Designing a nanobody against a Desulfobotulus glutaredoxin

The surface this nanobody covers on its target, a glutaredoxin from Desulfobotulus, spans a helix, neighboring strands and their loops.

Target sequence: MKGTDQNKSDQNKSDTVTLYSLSTCSHCKSTKQLLNECSVAYSFTDVDMLDQEERALILKELRELNPRCSFPTIVINDRVIVGFRENEIREALGL

Starting nanobody: QVQLQESGGGLEQAGDSLRLSCAASGLPIRLFAMGWFRQAPGKEREFVAYINQDGRRPYYTNSVKGRFTISRDNAKNTVYLQMNSLKPEDTAVYYCARAALIPRVGDEESYKYWGQGTQVTVSS

Here is the predicted structure of the unmutated complex.
């Protein structure tokens, strides 16, 4: 359902940014640092801090986006970026 | 088993206010973005409002901006839609939905769980 008219989307807000991370992962920390330094509003989930049932739910759905289920995985609008790929992240955010 | 249950619908006059609630069970909504959609008789279901996991990025369809406010209370596992300055064209069944991990905000196909809906009727 991509590439269609997005008249249903809210056009007066910035990008939707969600980060799936591990609390101890250095690339995940670098990603948070980049987003914070650029004043990007984002939500994150430290998957290793979830309880067992919550983690299983998130990992099941995350594997559909990223079959290796590796971290970080950042979702910017409808684009998935796996790993701390600074140039790709900046480009997706228009930075 | 995931359940979303809308409530708070009813018959209102134009200019009135109404608050809808969406209580979730079987999943912790704090991990997901949530949305409201509506369907008027004979029309396709349309996007109304979206809110991200931490409640800081609400998005609205143009016809409700400034009148409707989406919010969430993660401790109560509940999402709300405050509807002010109601108009007859707001008449619809309102549905709460949980977004997939890739939410195309206004695209109903990117939502994985839906409530049964609550009727809102606004008379002139």
């Amino acid at each position: 359902m991509k590439g269609t008219d997005q008249n249903k989307s809210d056009q007066n807000k910035s990008d939707t940014v969600t980060l799936y991370s591990l609390s101890t992962c250095s690339h995940c920390k670098s990603t948070k640092q980049l987003l914070n330094e650029c004043s990007v509003a984002y939500s994150f989930t430290d998957v290793d801090m979830l309880d067992q049932e919550e983690r299983a739910l998130i990992l099941k759905e995350l594997r559909e986006l990223n079959p290796r289920c590796s971290f970080p995985t950042i979702v910017i609008n409808d684009r998935v970026i796996v790993g701390f790929r600074e140039n790709e992240i900046r480009e997706a955010l228009g930075l | 088993q995931v359940q979303l249950q809308e409530s708070g619908g009813g018959l209102e006059q134009a200019g009135d206010s109404l608050r809808l609630s969406c209580a979730a069970s079987g999943l912790p909504i704090r991990l997901f973005a949530m949305g409201w959609f509506r369907q008027a008789p004979g029309k396709e279901r349309e996007f109304v409002a979206y809110i991200n996991q931490d409640g800081r990025r609400p998005y609205y369809t143009n016809s409700v901006k400034g009148r409707f406010t989406i919010s969430r209370d993660n401790a109560k596992n509940t999402v709300y839609l405050q509807m002010n300055s109601l108009k007859p064209e707001d008449t619809a069944v309102y549905y709460c939905a949980r977004a997939a991990l890739i939410p195309r905000v206004g695209d109903e196909e990117s939502y994985k769980y839906w409530g049964q809906g609550t009727q809102v009727t606004v008379s002139s």

Numbering runs sequentially along each chain, with no antibody scheme. Every complex here is a model and every binding outcome a prediction, with nothing measured. Each design makes substitutions in the running best, initially the starting nanobody.

Design 1. Problem: Does P to E at position 58, a CDR2 site with no steady contact, strengthen or weaken the complex? Solution: Neither, by prediction. The glutamate also stays clear of the target, which probably explains the tolerance.

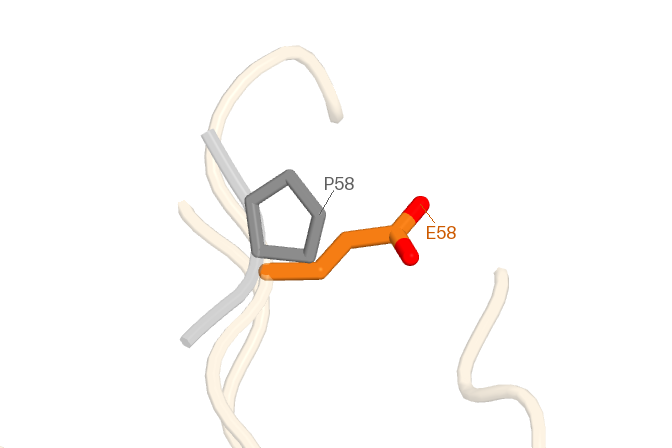
P to E at position 58, with no target residue near enough to draw; close-ups show old side chains gray, new ones orange and target residues blue. Only one of the repeated predictions is pictured each time, with dashes for its possible hydrogen bonds; the text counts only contacts that most of the models share.

Design 2. Problem: Do D to F at position 54 (CDR2) and R to K at position 104 (CDR3) leave binding intact? The aspartate grazes target Y42 and S43; the arginine forms a salt bridge with target D78. Solution: No, predicted binding suffers and the binder shifts. F54 meets target S43, but K104 loses D78. Charge alone may not replace arginine's broad guanidinium group, though either substitution could be responsible.

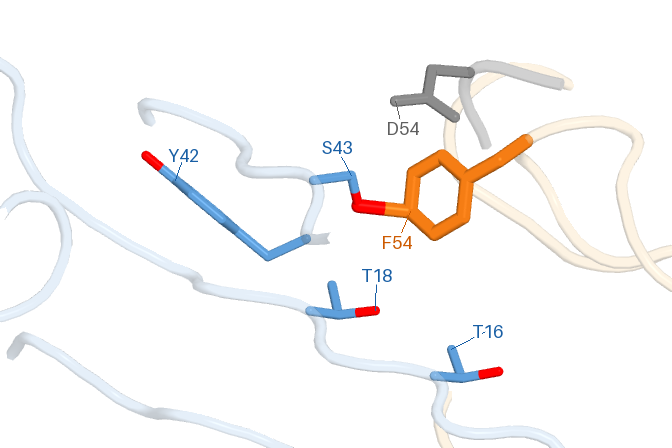
D to F at position 54, with target Y42 and S43.

Design 3. Problem: Assume P to T at position 28, where CDR1 rests against target E54. Is binding predicted to drop? Solution: Yes. Threonine keeps that contact, while binder Y59 loses a hydrogen bond to the target's D15 backbone. The local contacts offer no explanation; perhaps proline's rigidity shapes the loop.

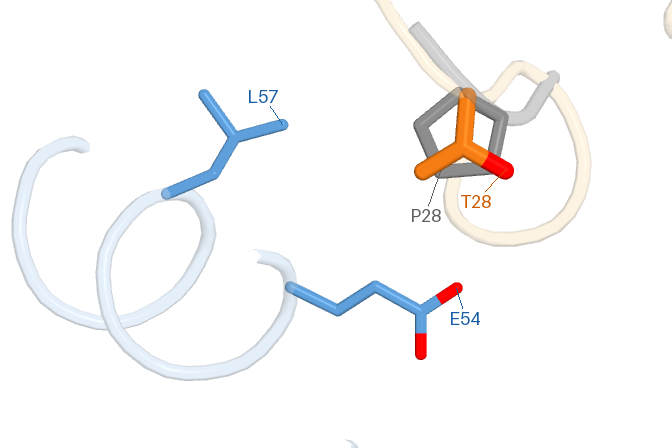
P to T at position 28, with target E54 and L57.

Design 4. Problem: Do R to G at position 30 (CDR1) and R to Y at position 104 strengthen or weaken the complex? The arginines pair with target E54 and D78, respectively. Solution: They weaken it greatly in the model, and the binder moves. G30 touches nothing steadily, while Y104 hydrogen-bonds to D78. Losing salt bridges is the likely cost, but the shares are unresolved.

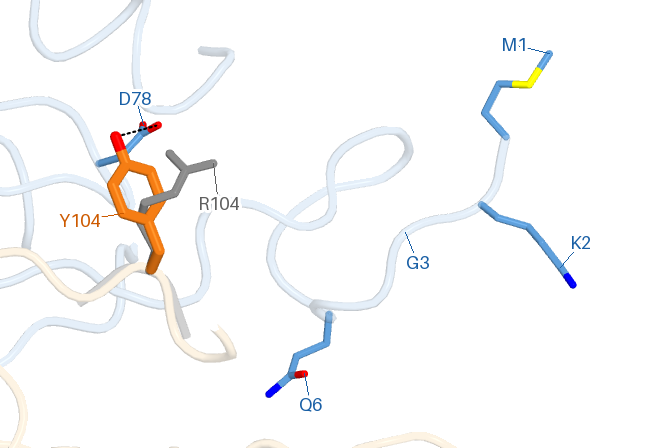
R to Y at position 104, with target D78 and N-terminal residues.

Design 5. Problem: Does F to L at position 32, where CDR1 lies against target L57 and I58, leave binding intact? Solution: No, predicted binding falls sharply, and the model cannot place the binder reliably. Leucine is hydrophobic too, so this helical patch probably needs the ring's size and flat shape.

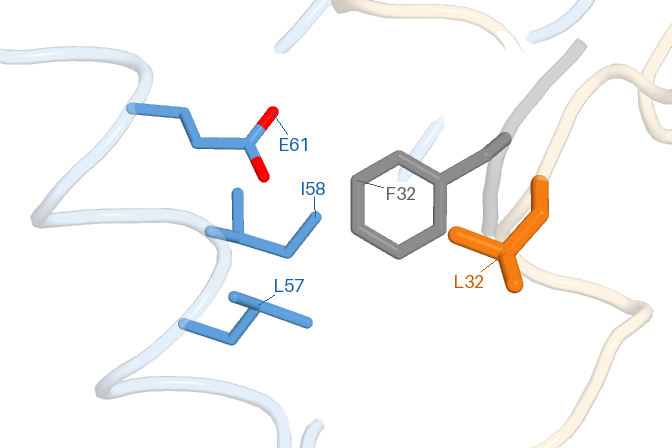
F to L at position 32, with target L57, I58 and E61.

Design 6. Problem: Assume K to D at position 112, where CDR3 forms a salt bridge with target E64. Is binding predicted to drop? Solution: Yes. The binder shifts, and D112 sits near target E61. Repulsion in place of attraction likely outweighs the contacts gained elsewhere.

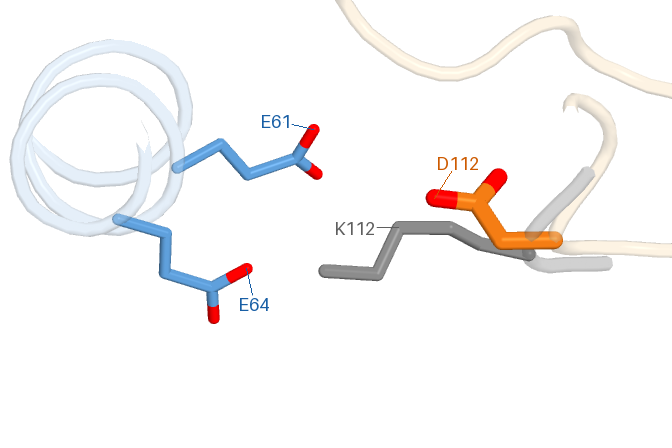
K to D at position 112, with target E61 and E64.

Design 7. Problem: Do R to S at position 30 and Q to F at position 53 (CDR2) strengthen or weaken the complex? The old residues meet target E54 and S43, respectively. Solution: They weaken the modeled complex. S30 only brushes E54, F53 still meets S43, and the binder shifts, drawing its F32 off target I58. That rearrangement may be the cost, but neither substitution is isolated.

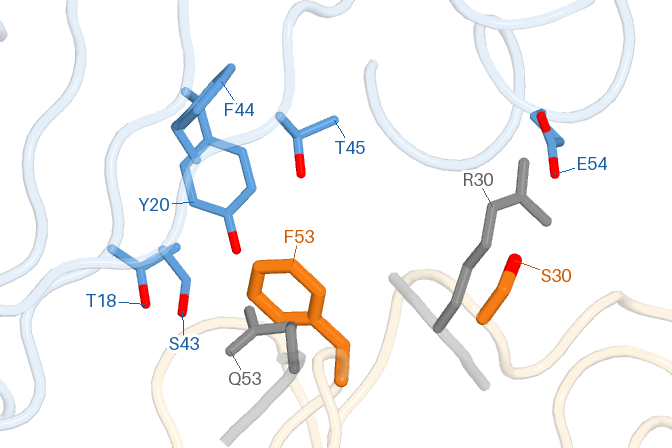
Q to F at position 53 and R to S at position 30, with target T18, S43 and E54.

Design 8. Problem: Do Y to K at position 59 (CDR2) and D to W at position 107 (CDR3) leave binding intact? The tyrosine hydrogen-bonds to the target backbone at S14 and D15; the aspartate has no steady partner. Solution: Yes, predicted binding is essentially untouched. K59 hydrogen-bonds to S14, plausibly standing in for tyrosine, and W107 merely skims target G3.

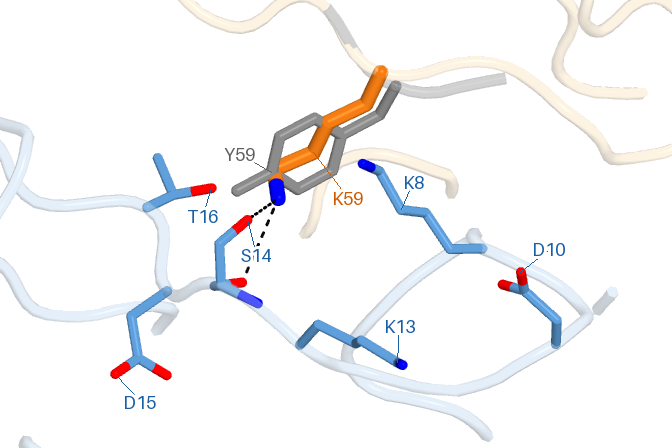
Y to K at position 59, with target S14 and D15.

Design 9. Problem: Assume L to I at position 31 (CDR1), with R to S at position 98 and E to G at position 109 (both CDR3). The leucine contacts target E54 and I58, the arginine pairs with target E61, and the glutamate is free. Is binding predicted to drop? Solution: Yes, steeply, and no dependable complex emerges. Altered hydrophobic shape and a missing salt bridge are both plausible causes.

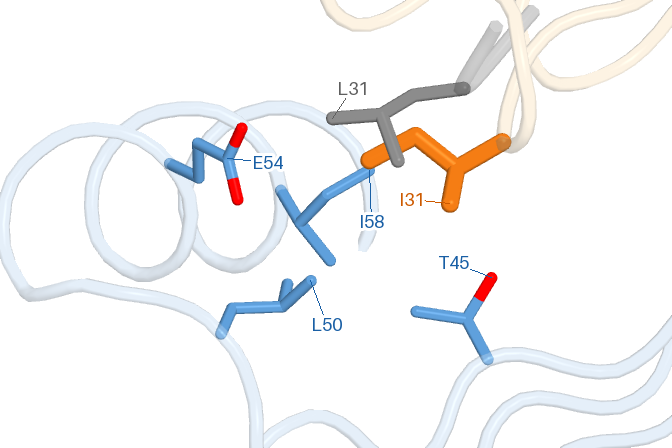
L to I at position 31, with target L50, E54 and I58.

Design 10. Problem: Do R to Y at position 30, Y to T at position 59 and L to I at position 101 (CDR3) strengthen or weaken the complex? The arginine pairs with target E54, the tyrosine bonds to the target backbone, and the leucine nestles among target Y20, E61, L62 and L65. Solution: They weaken it, by prediction. Y30 hydrogen-bonds to E54 and I101 keeps its neighbors, adding a backbone hydrogen bond to E61, but T59 loses contact. Threonine may be too short, though the blame cannot be assigned.

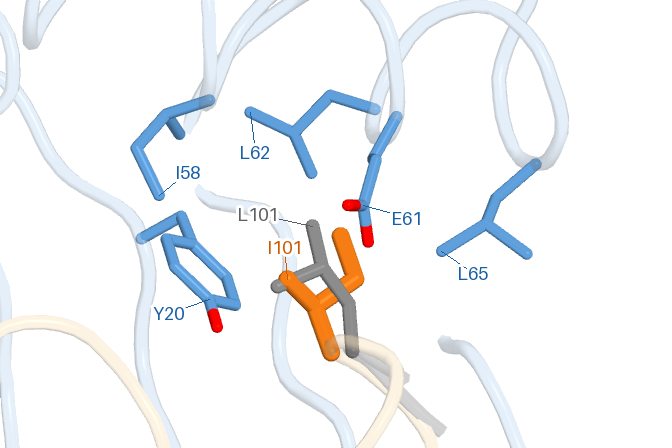
L to I at position 101, with target Y20, E61, L62 and L65.

Design 11. Problem: Do R to G at position 30, I to V at position 102 and G to A at position 106 leave binding intact? The arginine pairs with target E54; in CDR3, the isoleucine touches target L65, V75, D78 and V80, and the glycine nothing. Solution: Yes, predicted binding holds about level. G30 loses E54, V102 loses V80, and A106 stays free. The E54 salt bridge seems dispensable, pointing toward position 104 as the trouble in design 4.

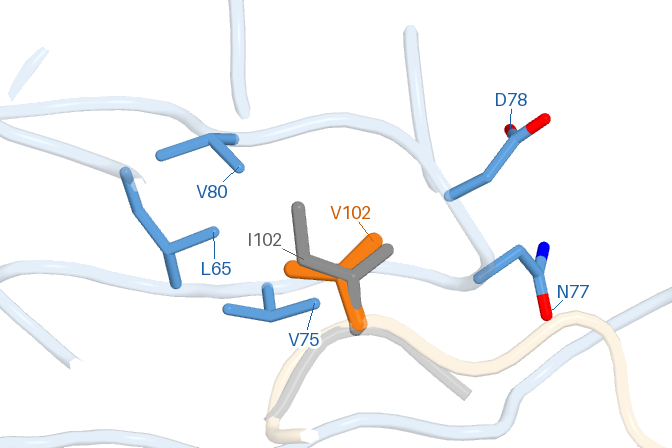
I to V at position 102, with target L65, V75, D78 and V80.

Design 12. Problem: Assume R to F at position 57 (CDR2), G to T at position 106 and D to T at position 107. Only the arginine has a steady contact, with target A41. Is binding predicted to drop? Solution: No, it is predicted to rise, and all three substitutions enter the running best. F57 lies against A41, while neither threonine engages the target. A nonpolar ring may suit alanine better, but the threonines could help through loop shape.

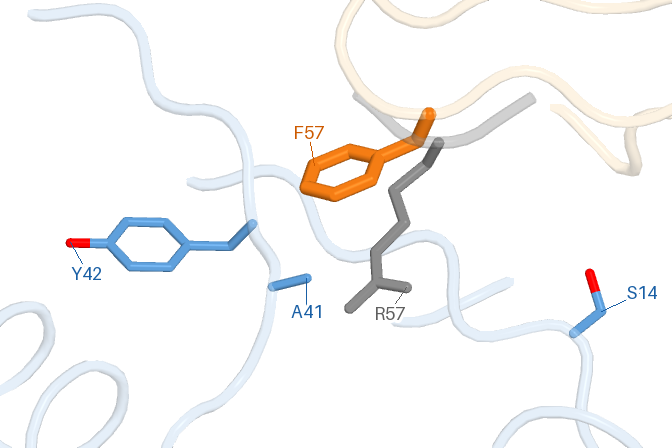
R to F at position 57, with target A41 and Y42.

Design 13. Problem: Does P to L at position 103, where CDR3 grazes target T16 and N77, strengthen or weaken the complex? Solution: It strengthens the modeled complex greatly and joins the running best. L103 itself only brushes those residues and target D78, but binder Y59 and V105 gain contact with target K13 and S14, respectively. Removing proline frees the backbone and restores an amide hydrogen, perhaps letting the loop settle better.

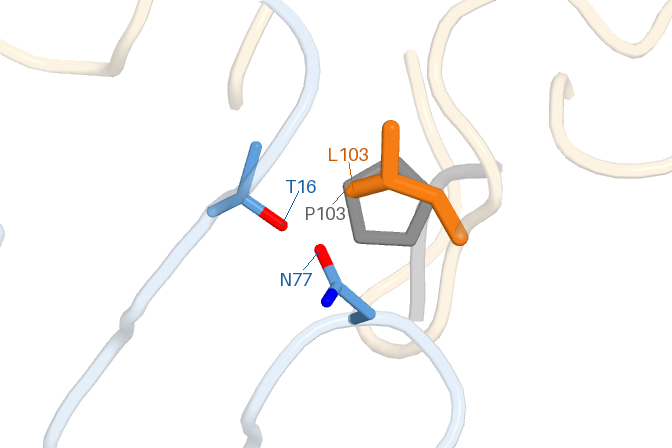
P to L at position 103, with target T16 and N77.

Design 14. Problem: Do R to H at position 30 and I to N at position 102 leave binding intact? The arginine pairs with target E54; the isoleucine now touches target L65, V75 and D78. Solution: Yes, and predicted binding improves, so both enter the running best. H30 leans on E54 and hydrogen-bonds to it, N102 keeps L65 and D78, and binder Q53 gains a hydrogen bond to target T18. A polar amide may suit the neighborhood of D78, but the credit cannot be divided.

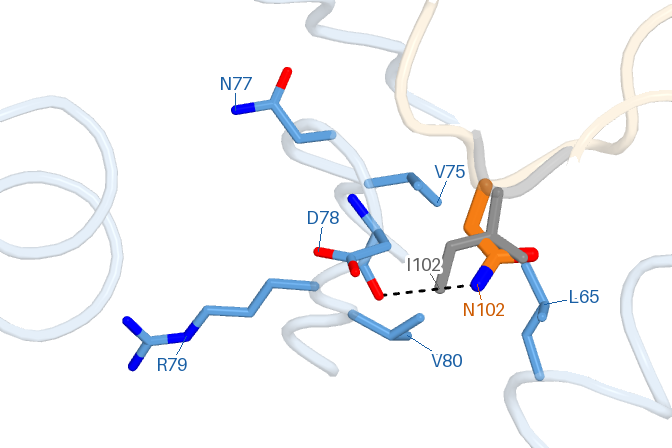
I to N at position 102, with target L65, V75 and D78.

Design 15. Problem: Assume L to F at position 31 and L to F at position 101. The first leucine touches target L50, E54 and I58, the second target Y20, E61 and L62. Is binding predicted to drop? Solution: Yes, severely, and the binder's placement becomes uncertain. One or both sites are probably too snug for a ring.

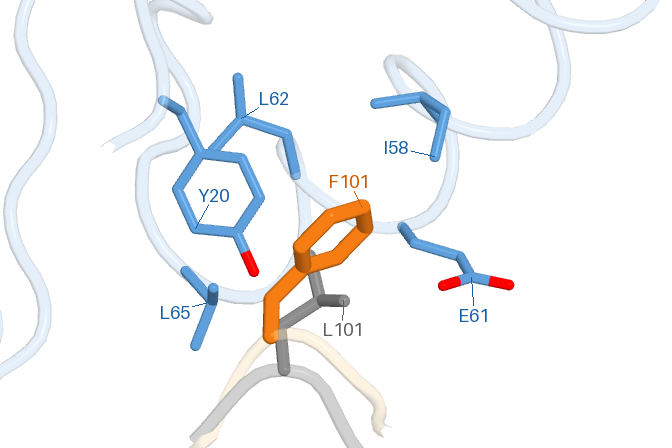
L to F at position 101, with target Y20, E61 and L62.

Design 16. Problem: Do L to I at position 31 and F to E at position 57 strengthen or weaken the complex? The leucine meets target L50, E54 and I58, the phenylalanine target A41 and Y42. Solution: They weaken it greatly, by prediction. I31 loses L50, and E57 only skims A41. Either loss of nonpolar contact could be responsible.

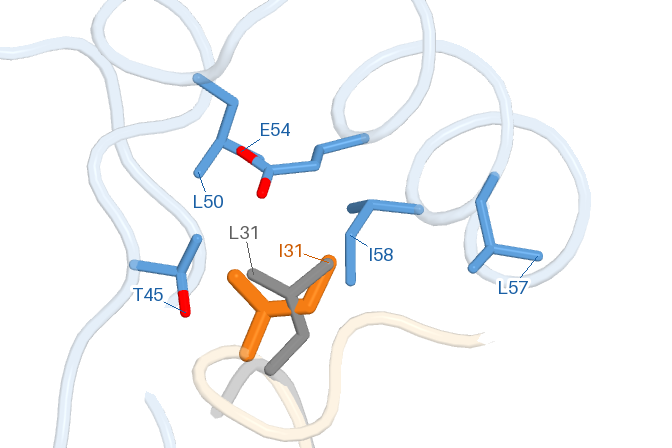
L to I at position 31, with target L50, E54 and I58.

Design 17. Problem: Do L to F at position 31 and F to V at position 32 leave binding intact? Together the old residues cover target L50, E54, L57 and I58. Solution: No, predicted binding is badly impaired. F31 loses L50, V32 makes no steady contact, and binder Q53 loses its hydrogen bonds. As in design 5, a smaller residue at 32 likely leaves the patch uncovered, though F31 may contribute.

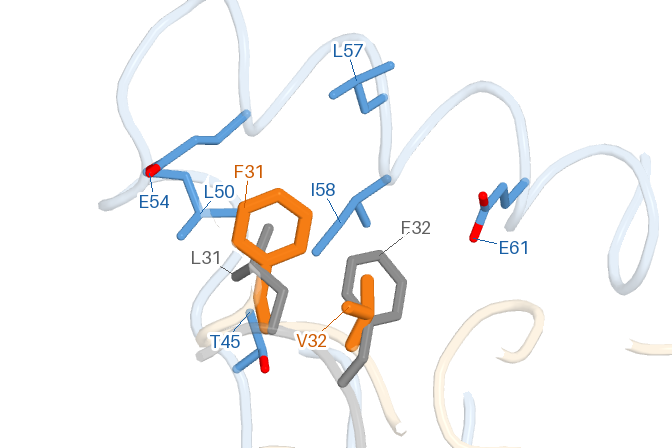
L to F at position 31 and F to V at position 32, with target L50, L57 and I58.

Design 18. Problem: Assume R to G at position 104, where arginine lies along target N77 and forms a salt bridge with D78. Is binding predicted to drop? Solution: Yes, sharply. Glycine scarcely reaches either, and binder Y59 loses target K13 and S14. This lone substitution suggests that arginine anchors the loop, consistent with the lysine and tyrosine designs.

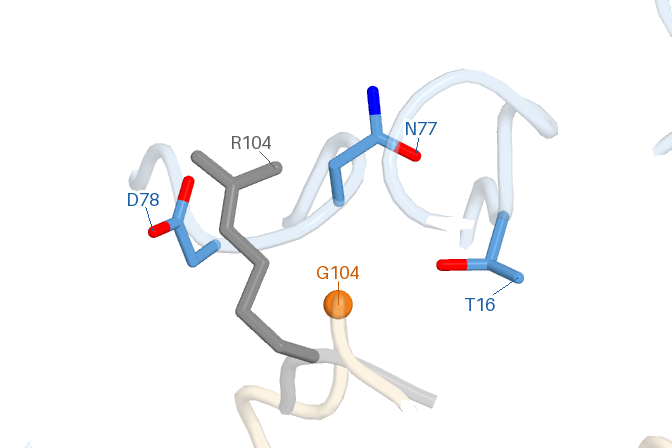
R to G at position 104, with the old binder laid onto the new pose beside target N77 and D78.

Design 19. Problem: Does F to L at position 57, which touches target A41 and Y42, strengthen or weaken the complex? Solution: Neither, in the model, so phenylalanine stays. Leucine keeps both contacts, suggesting that nonpolar bulk suffices without aromaticity.

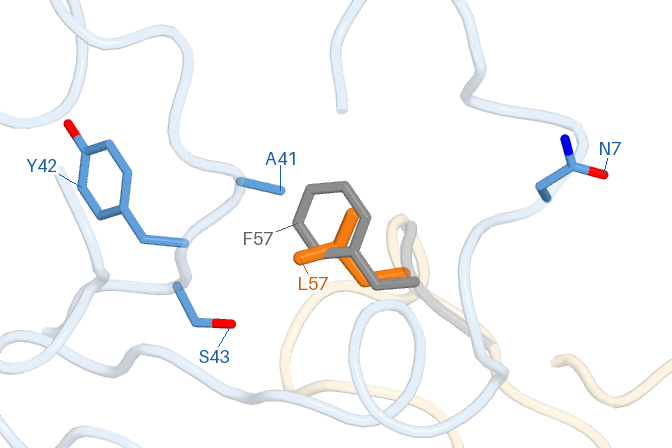
F to L at position 57, with target A41 and Y42.

The best overall is design 14, carrying the substitutions of designs 12, 13 and 14, and predicted to bind far better than the start. In its confidently modeled interface, binder L103 also forms a backbone hydrogen bond with target N77, which proline could not donate.

Final nanobody: QVQLQESGGGLEQAGDSLRLSCAASGLPIHLFAMGWFRQAPGKEREFVAYINQDGRFPYYTNSVKGRFTISRDNAKNTVYLQMNSLKPEDTAVYYCARAALNLRVTTEESYKYWGQGTQVTVSS

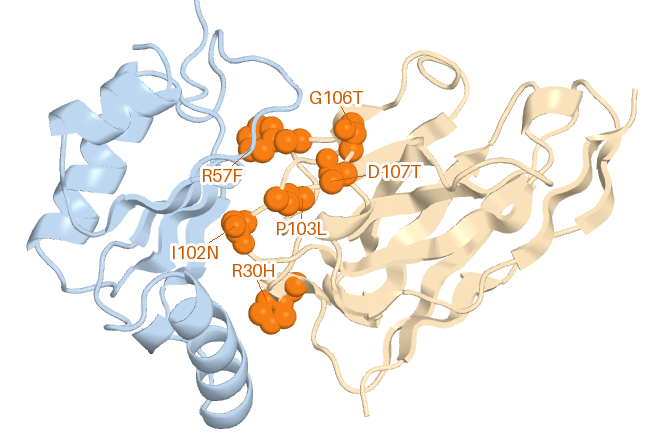
The final complex, with the target pale blue, the binder pale orange and side chains that differ from the start as orange spheres.

What does this target want? The predictions favor closely fitted hydrophobic side chains against its helix: phenylalanine at binder position 32 and, on evidence from combined substitutions, leucines at 31 and 101. They favor positive partners for its acidic residues, with R104 facing target D78, K112 facing E61 and E64, and probably R98 facing E61. They also favor proline at 28, leucine over proline at 103 and a nonpolar residue at 57, with histidine at 30 and asparagine at 102 supported as a pair. They disfavor shrinking F32, reshaping L31, replacing R104 or putting negative charge at 112.